Student: What sort of surface does this minibinder cover? The target is a RelE/ParE family plasmid stabilization system protein from Parabacteroides.

Target sequence: MRVIWQESVQCDIETAFLEGLARFGEKVAKRFFVHIWDYDSRLAAFPYMGKVECFLSGSSKEYRSLVVHNHYKLIYRVSEEEDTVYVVALWDTRRNPQDMDAGLSDDRE

Starting binder: MEREMSEEERRERFADLMVKIFSLLLRARILARKGGSDSEVRELLEEARSLLNGAKDNFNPEIAPWMKKKAKRFLKSILRELRSR

The predicted pose of the binder on its target:
């Protein structure tokens, strides 16, 4: 299955990578980056591996999540019609879960 | 390189390269904002640019292009800051 990373996610990954590098050093930043790359191939092979996000169940789209590093989750959805996984958010789990739904409004439209 | 690199080897090499490049860029930005000399900042930027230019067809074609684009944008932003001070 094809995996598409939305531009906003790419920007958030860069921000998280730079924050990790500045605060915790090269080893932590490398581990974060390697984990992200690993999920590109894993989601292509196992698109349903993430758990369904129950908080988002009121959406017309079914979102799934994977914990990828410390306090970050990847939020994604599977389109079987398009044979594509859309990675739509990099979520900081320290934030209010209700803000997660608001942050996905562009993808929902 | 004589033998074909594995996906794991390409991933590790790319990650190491990105860490080195972004470390140089962060150091350059910090130095520029502290009023460091033009030549010291540019030396760090040239090292980062050299690593970026040496990063040829060995990168993962799925993720590598957008990470390289982000590094290039970061480098350019530091140059703009340097010119404006």
């Amino acid at each position: 299955m094809r995996v598409i990373w939305q531009e906003s996610v790419q920007c958030d990954i860069e921000t998280a990578f730079l924050e990790g590098l500045a605060r915790f050093g090269e080893k932590v930043a490398k581990r974060f980056f390697v984990h992200i790359w690993d999920y590109d191939s894993r989601l292509a092979a196992f698109p349903y591996m993430g758990k369904v996000e129950c908080f988002l169940s009121g959406s017309s789209k079914e979102y799934r999540s994977l914990v990828v590093h410390n306090h970050y989750k990847l939020i994604y959805r599977v389109s079987e019609e398009e044979d594509t996984v859309y990675v739509v958010a990099l979520w900081d789990t320290r934030r209010n879960p209700q803000d997660m739904d608001a942050g996905l409004s562009d993808d929902r439209e | 390189m004589e033998r074909e690199m594995s996906e794991e080897e390409r991933r590790e090499r790319f990650a190491d390269l990105m860490v080195k490049i972004f470390s140089l860029l962060l150091r350059a930005r910090i130095l520029a904002r502290k009023g460091g000399s033009d030549s010291e900042v540019r030396e760090l930027l040239e090292e980062a640019r050299s690593l970026l230019n040496g990063a040829k067809d060995n990168f993962n074609p799925e993720i590598a292009p957008w990470m390289k684009k982000k590094a290039k944008r970061f480098l350019k932003s530091i140059l703009r800051e340097l010119r404006s001070r």

Tutor: A mostly helical face, with hydrophobic Phe17, Leu18, Phe33 and Trp37 among charged residues such as Glu7, Glu14, Lys30, Asp38 and Asp40. The binder covers it with helices 1 and 3 and a loop. All structures and outcomes here are computed predictions, untested by experiment. Each variant is made from, and compared with, the best design so far, the incumbent.

Student: I'm worried that V19L with M67L in the binder might wreck binding. Should I be?

Tutor: Yes, binding is predicted to worsen greatly. Binder Val19, on helix 1, sits against target Phe17, Glu26 and Lys30, while Met67, on helix 3, meets target Phe33. Leucine keeps both positions hydrophobic, so shape may be the trouble, but the variant cannot be placed reliably enough to tell.

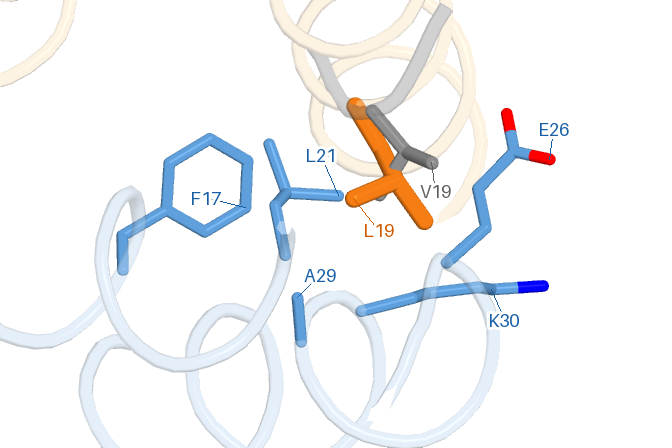
V19L beside target Phe17, Glu26 and Lys30, with the old side chain gray, the new one orange and target residues blue. Here and below, any dashes link polar atoms that lie close in one sampled model; a bond that most other predictions lack is treated as absent in the text.

Student: Would A15E with V19I be a step backward?

Tutor: Yes, a long one in the predictions, leaving no trustworthy binding arrangement. Binder Ala15 and Val19 both lie against target Lys30 in the incumbent. Glutamate could in principle pair with that lysine, but both substitutions add bulk where there may be little room.

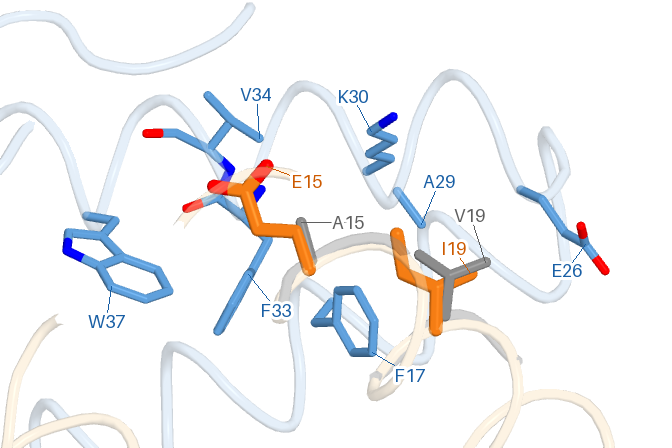
A15E and V19I, overlaid on the incumbent's pose, near target Phe17, Lys30 and Phe33.

Student: With I63L and W66G, does the binder become less sticky?

Tutor: No, it is predicted to be about equally sticky, so the incumbent stays. On helix 3, Leu63 keeps isoleucine's contacts with target Trp37 and Asp40 and adds Trp5. Gly66 gives up tryptophan's packing against target Gln10 and Ile13. Either that ring contributes little or the leucine compensates.

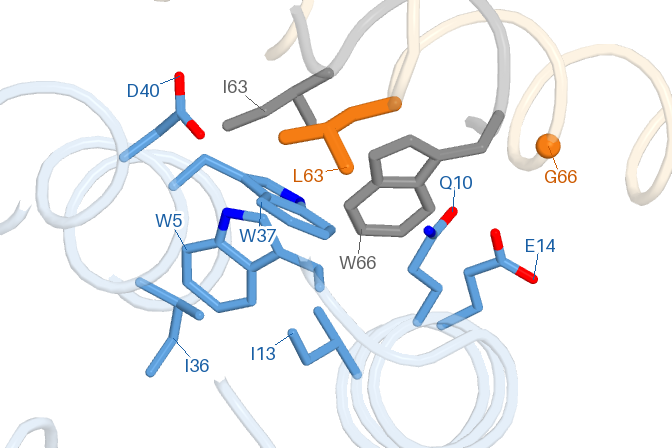
I63L and W66G with target Trp5, Gln10, Ile13, Trp37 and Asp40.

Student: What do you predict for target engagement with E12V and W66Y?

Tutor: Probably no real change. Binder position 12 trades a salt bridge with target Lys30 for packing against Val34. Binder Tyr66 keeps target Gln10, leaves Ile13 and hydrogen bonds to the backbone of Cys11. Gains and losses may roughly cancel.

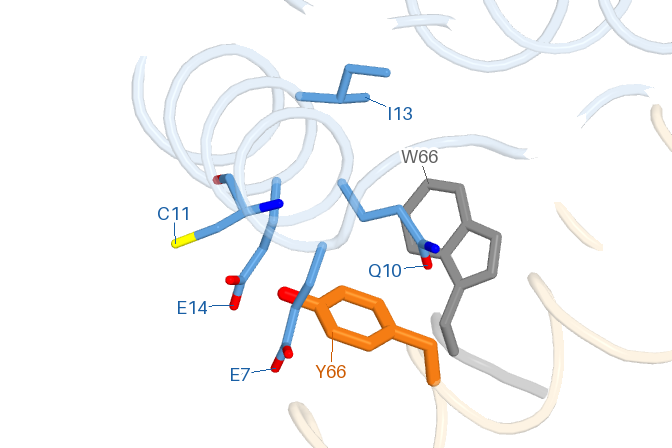
W66Y beside target Gln10, Cys11 and Ile13.

Student: Should I worry about R11S, D16T and L26V together?

Tutor: Yes, predicted binding falls sharply. All three shrink or neutralize helix 1 side chains. Ser11 loses arginine's packing on target Trp37 and its salt bridge to Asp38. Thr16 offers target Lys30 a hydrogen bond in place of a salt bridge. Val26 only grazes target Leu18 and Leu21, where leucine nestles against both and Ala22. The losses plausibly add up.

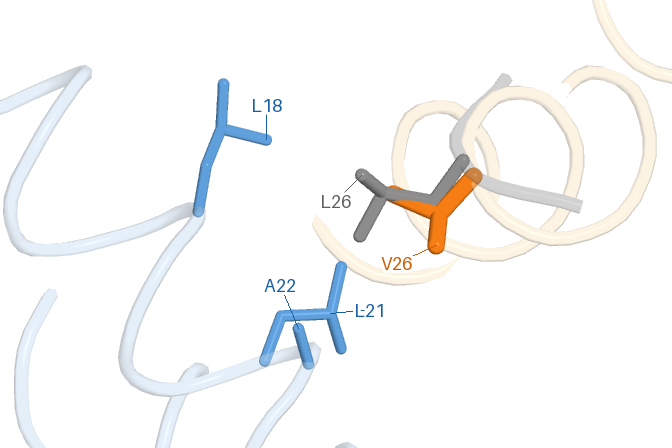
L26V facing target Leu18, Leu21 and Ala22.

Student: Would R11E with I63Q set the binder back?

Tutor: Yes, modelled binding is far worse, and the new contacts are too uncertain to read. Glutamate replaces binder Arg11, the partner of target Asp38, and might repel that acid. Glutamine puts a polar group where binder Ile63 covers target Trp37. Either could hurt.

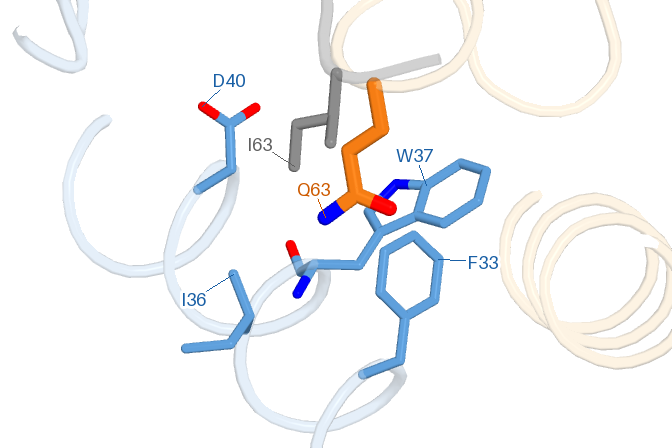
I63Q, overlaid on the incumbent's pose, near target Phe33, Ile36, Trp37 and Asp40.

Student: Do F14T, V19P and M67W make it less sticky?

Tutor: Yes, far less by prediction, with no dependable placement on the target. Threonine removes the binder's Phe14 ring from target Phe33 and Trp37. Proline at 19 may distort helix 1, since it lacks a backbone hydrogen bond donor, and tryptophan may crowd the spot where binder Met67 meets target Phe33.

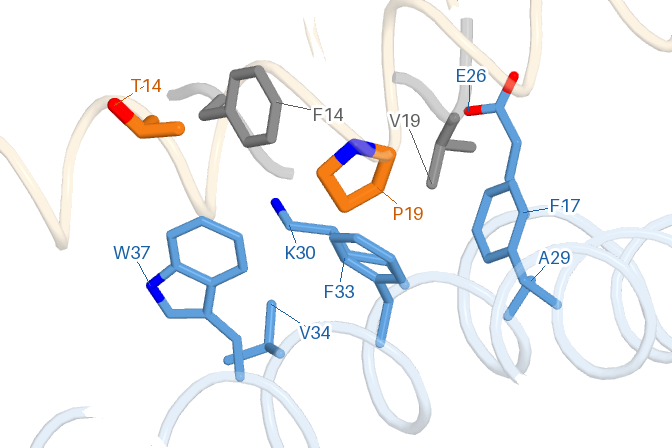
F14T and V19P with target Phe17, Lys30, Phe33 and Trp37.

Student: What happens to engagement with R11Y and N60V?

Tutor: It is expected to stay about the same. Binder Tyr11 still rests on target Trp37 but loses the Asp38 salt bridge, and loop position 60 lets go of that tryptophan. This suggests the bridge is dispensable when position 11 still covers the ring.

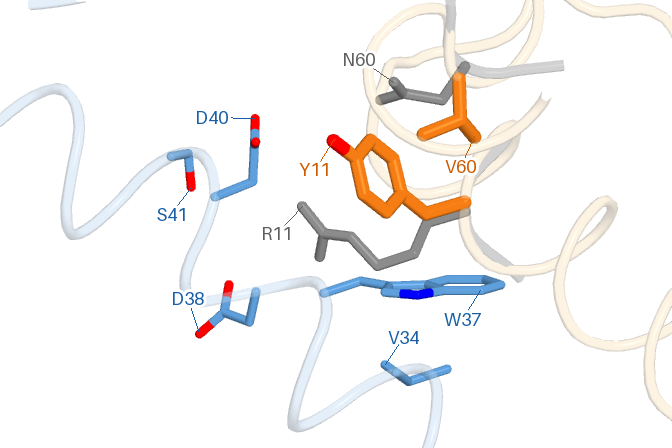
R11Y and N60V around target Trp37, Asp38 and Asp40.

Student: Might R10N with K70E damage binding?

Tutor: Yes, binding is predicted to worsen. Binder position 10 has no lasting target contact either way. Lys70, on helix 3, pairs with target Glu7 and lies along Gln10, Cys11 and Glu14. Glutamate loses that pairing and brings a negative charge close to Glu14, making it the likelier cause.

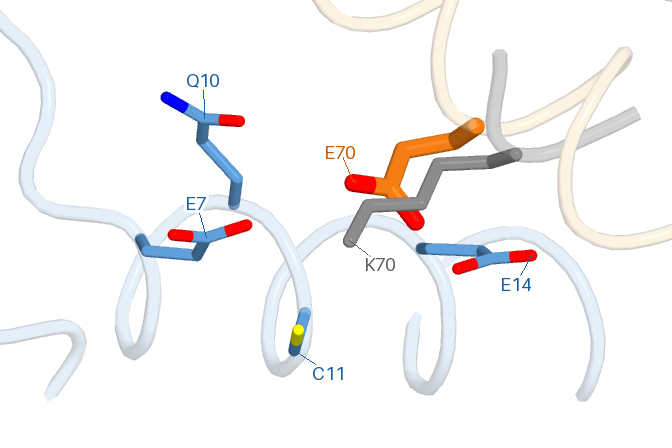
K70E among target Glu7, Gln10, Cys11 and Glu14.

Student: Would F22I, N60M and K70Y be a step backward?

Tutor: Yes, a large predicted one, and no credible complex emerges. The binder gives up the Phe22 ring that meets target Phe17 and Leu18, the Asn60 beside target Trp37, and the Lys70 charge that pairs with target Glu7. Their separate costs are unknown.

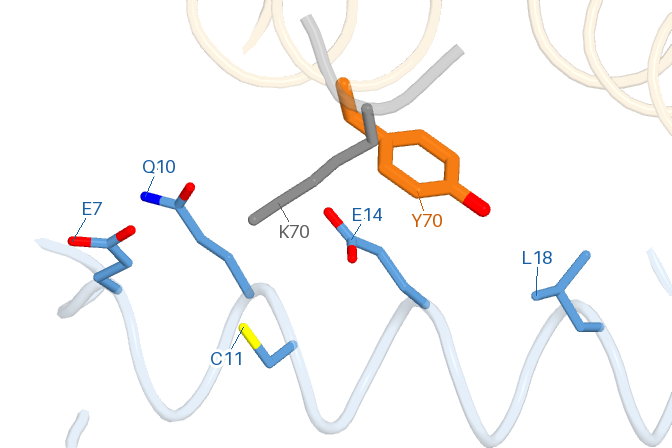
K70Y near target Glu7, Gln10, Glu14 and Leu18.

Student: With R11K, M18I and A64G, is the binder less sticky?

Tutor: No, it is predicted to be stickier, and this variant replaces the starting design as incumbent. Binder Lys11 preserves arginine's contacts with target Trp37 and Asp38. Ile18, on helix 1, keeps methionine's contact with target Phe33 and adds Phe17, while binder position 64 stays off the target. A branched hydrophobic side chain meeting both rings is a plausible explanation, though no substitution is isolated.

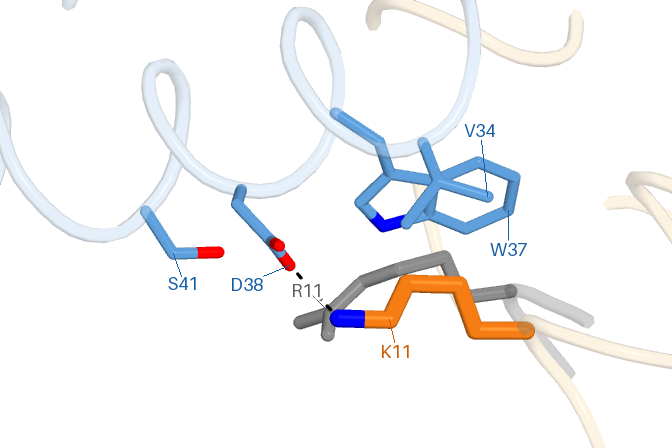
R11K beside target Val34, Trp37 and Asp38.

Student: Predict the consequence of V19M with N60M.

Tutor: Probably weaker engagement. Binder Met19 keeps valine's partners and also reaches target Ala29 and Phe33, but binder Ile18 loses that same phenylalanine. In the loop, both position 60 and Phe59 come off target Trp37. The longer side chain at 19 may gain contacts at its neighbor's expense.

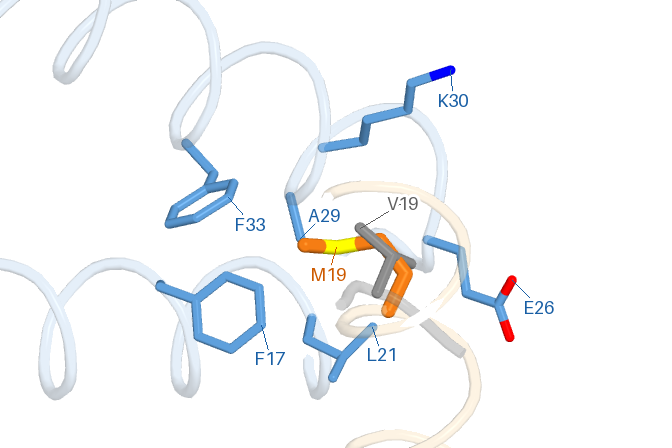
V19M with target Phe17, Glu26, Ala29, Lys30 and Phe33.

Student: Should F22G with K70E worry me?

Tutor: Yes, computed binding is much weaker. Binder Gly22 has no side chain to cover target Phe17 and Leu18, and Glu70 again sits near target Glu14 without the Glu7 salt bridge. The drop is larger than with the earlier K70E variant, which suggests that losing the ring carries its own cost.

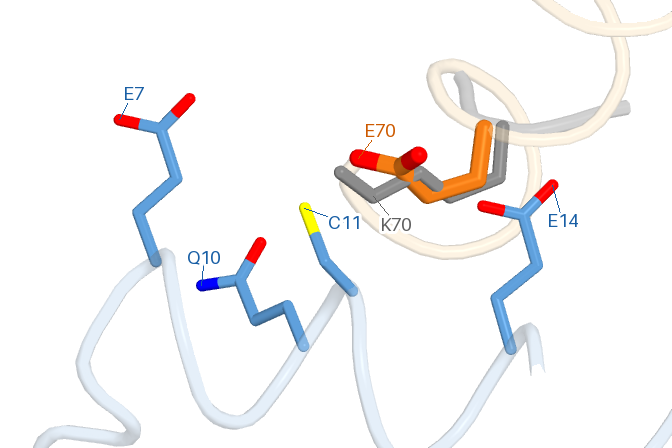
K70E facing target Glu7, Gln10 and Glu14.

Student: Would P61S with I63V be a step backward?

Tutor: No, a predicted step forward, and both substitutions join the incumbent. Binder Pro61 has no stable target contact, whereas serine at this loop position lies against target Trp37 and hydrogen bonds to it and Asp40. The smaller binder Val63 loses target Ile36 but retains Trp5, Phe33, Trp37 and Asp40. The hydrogen bonds may explain the gain, though valine could contribute too.

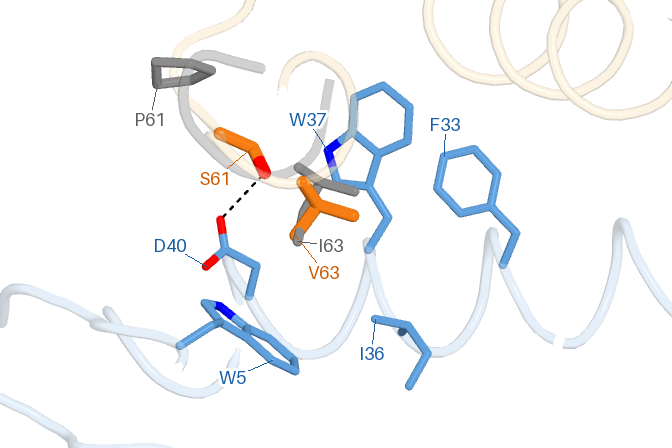
P61S and I63V with target Trp5, Phe33, Trp37 and Asp40.

Student: Does stickiness drop with F22L, S23A and W66Y?

Tutor: Yes, steeply, according to the prediction. Binder Leu22 still meets target Phe17 and Leu18 but loses Glu14, and position 23 only brushes the target either way. Binder Tyr66 exchanges target Trp5 and Ile13 for a backbone hydrogen bond to Cys11, and binder Lys70 switches its salt bridge from target Glu7 to Glu14. W66Y is tolerated in an earlier variant, so I suspect F22L, though these shifts do not clearly explain so large a drop.

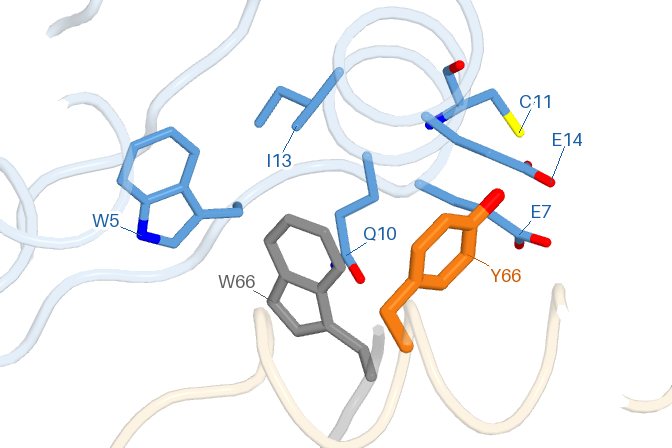
W66Y near target Trp5, Gln10, Cys11 and Ile13.

Student: How should L17A, F59I and W66F affect engagement?

Tutor: Probably very little, and the incumbent stands. Binder position 17 makes no consistent target contact, Ile59 takes over phenylalanine's place on target Trp37, and Phe66 covers target Trp5, Gln10 and Ile13 as tryptophan does. These smaller hydrophobic side chains seem to do much the same job.

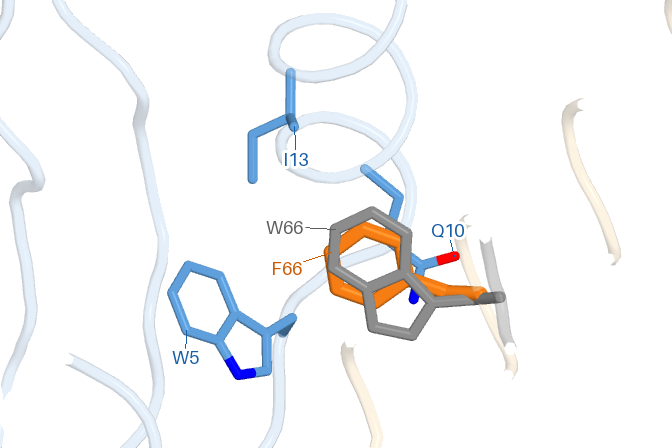
W66F against target Trp5, Gln10 and Ile13.

Student: I'm worried I18K with S23H might spoil binding. Should I be?

Tutor: Yes, it is predicted to weaken. Binder Lys18 still touches target Phe17 and Phe33 and adds a salt bridge to Glu14. Binder His23 sits more closely than serine against target Leu21 and Glu26, hydrogen bonding to the latter. However, binder Met67 loses both target phenylalanines. Burying a charge among those rings may cost more than the new bonds repay.

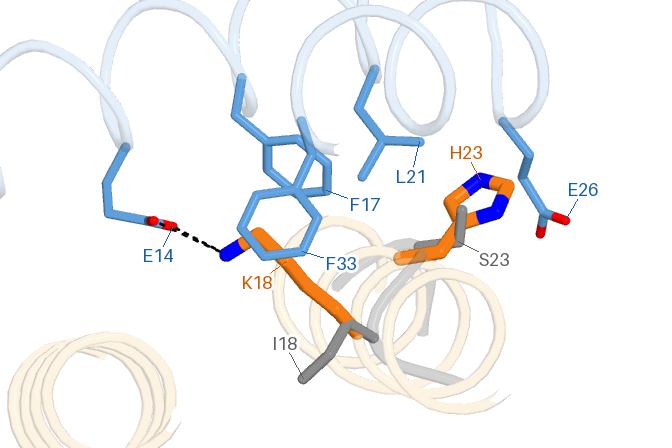
I18K and S23H with target Glu14, Phe17, Leu21, Glu26 and Phe33.

Student: Would E12Q with E62R lose ground?

Tutor: No, the prediction is more like standing still, so neither is kept. Binder Gln12 turns the salt bridge with target Lys30 into a hydrogen bond. Position 62, on helix 3, hardly reaches target Asp40 with either charge, which may be why reversing it achieves little.

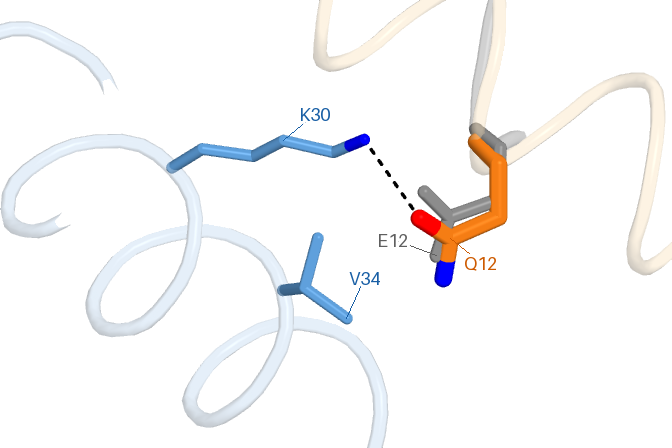
E12Q beside target Lys30 and Val34.

Student: Which design comes out best overall?

Tutor: The incumbent carrying R11K, M18I, P61S, I63V and A64G. It is predicted to bind far better than the start, and its interface is modelled with confidence.

Final binder: MEREMSEEERKERFADLIVKIFSLLLRARILARKGGSDSEVRELLEEARSLLNGAKDNFNSEVGPWMKKKAKRFLKSILRELRSR

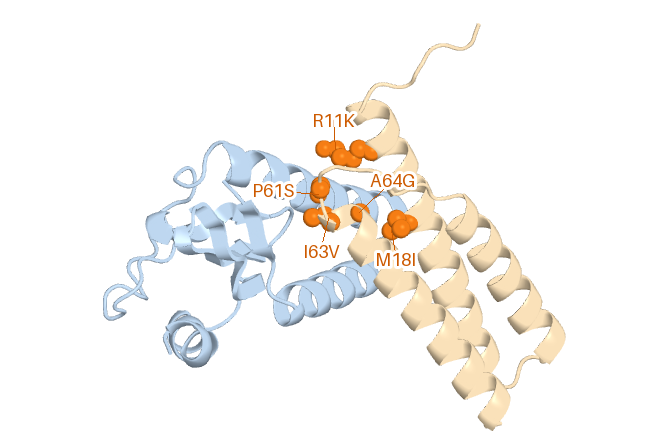
The final complex, with the target pale blue, the binder pale orange and side chains that differ from the start as orange spheres.

Student: So what does this target want from a binder?

Tutor: The predictions favor a closely fitted hydrophobic center, bearing in mind that every variant combines substitutions. Binder Phe14, Ile18, Val19, Phe22, Leu26 and Met67 cover the patch formed by target Phe17, Leu18, Leu21, Phe33 and Trp37. Around that tryptophan, they favor a long side chain such as lysine at binder position 11, hydrophobic residues at 59 and 63, and a small hydrogen bonding serine at 61. At the edges, they favor binder Asp16 opposite target Lys30, and binder Lys70 opposite target Glu7.

Binder positions 12 and 62 look permissive, as does 66 in most combinations. The predictions argue against enlarging Ala15, replacing Val19, shrinking Phe22, burying a charge at 18, or placing glutamate at 11 or 70, where it faces the target's acids.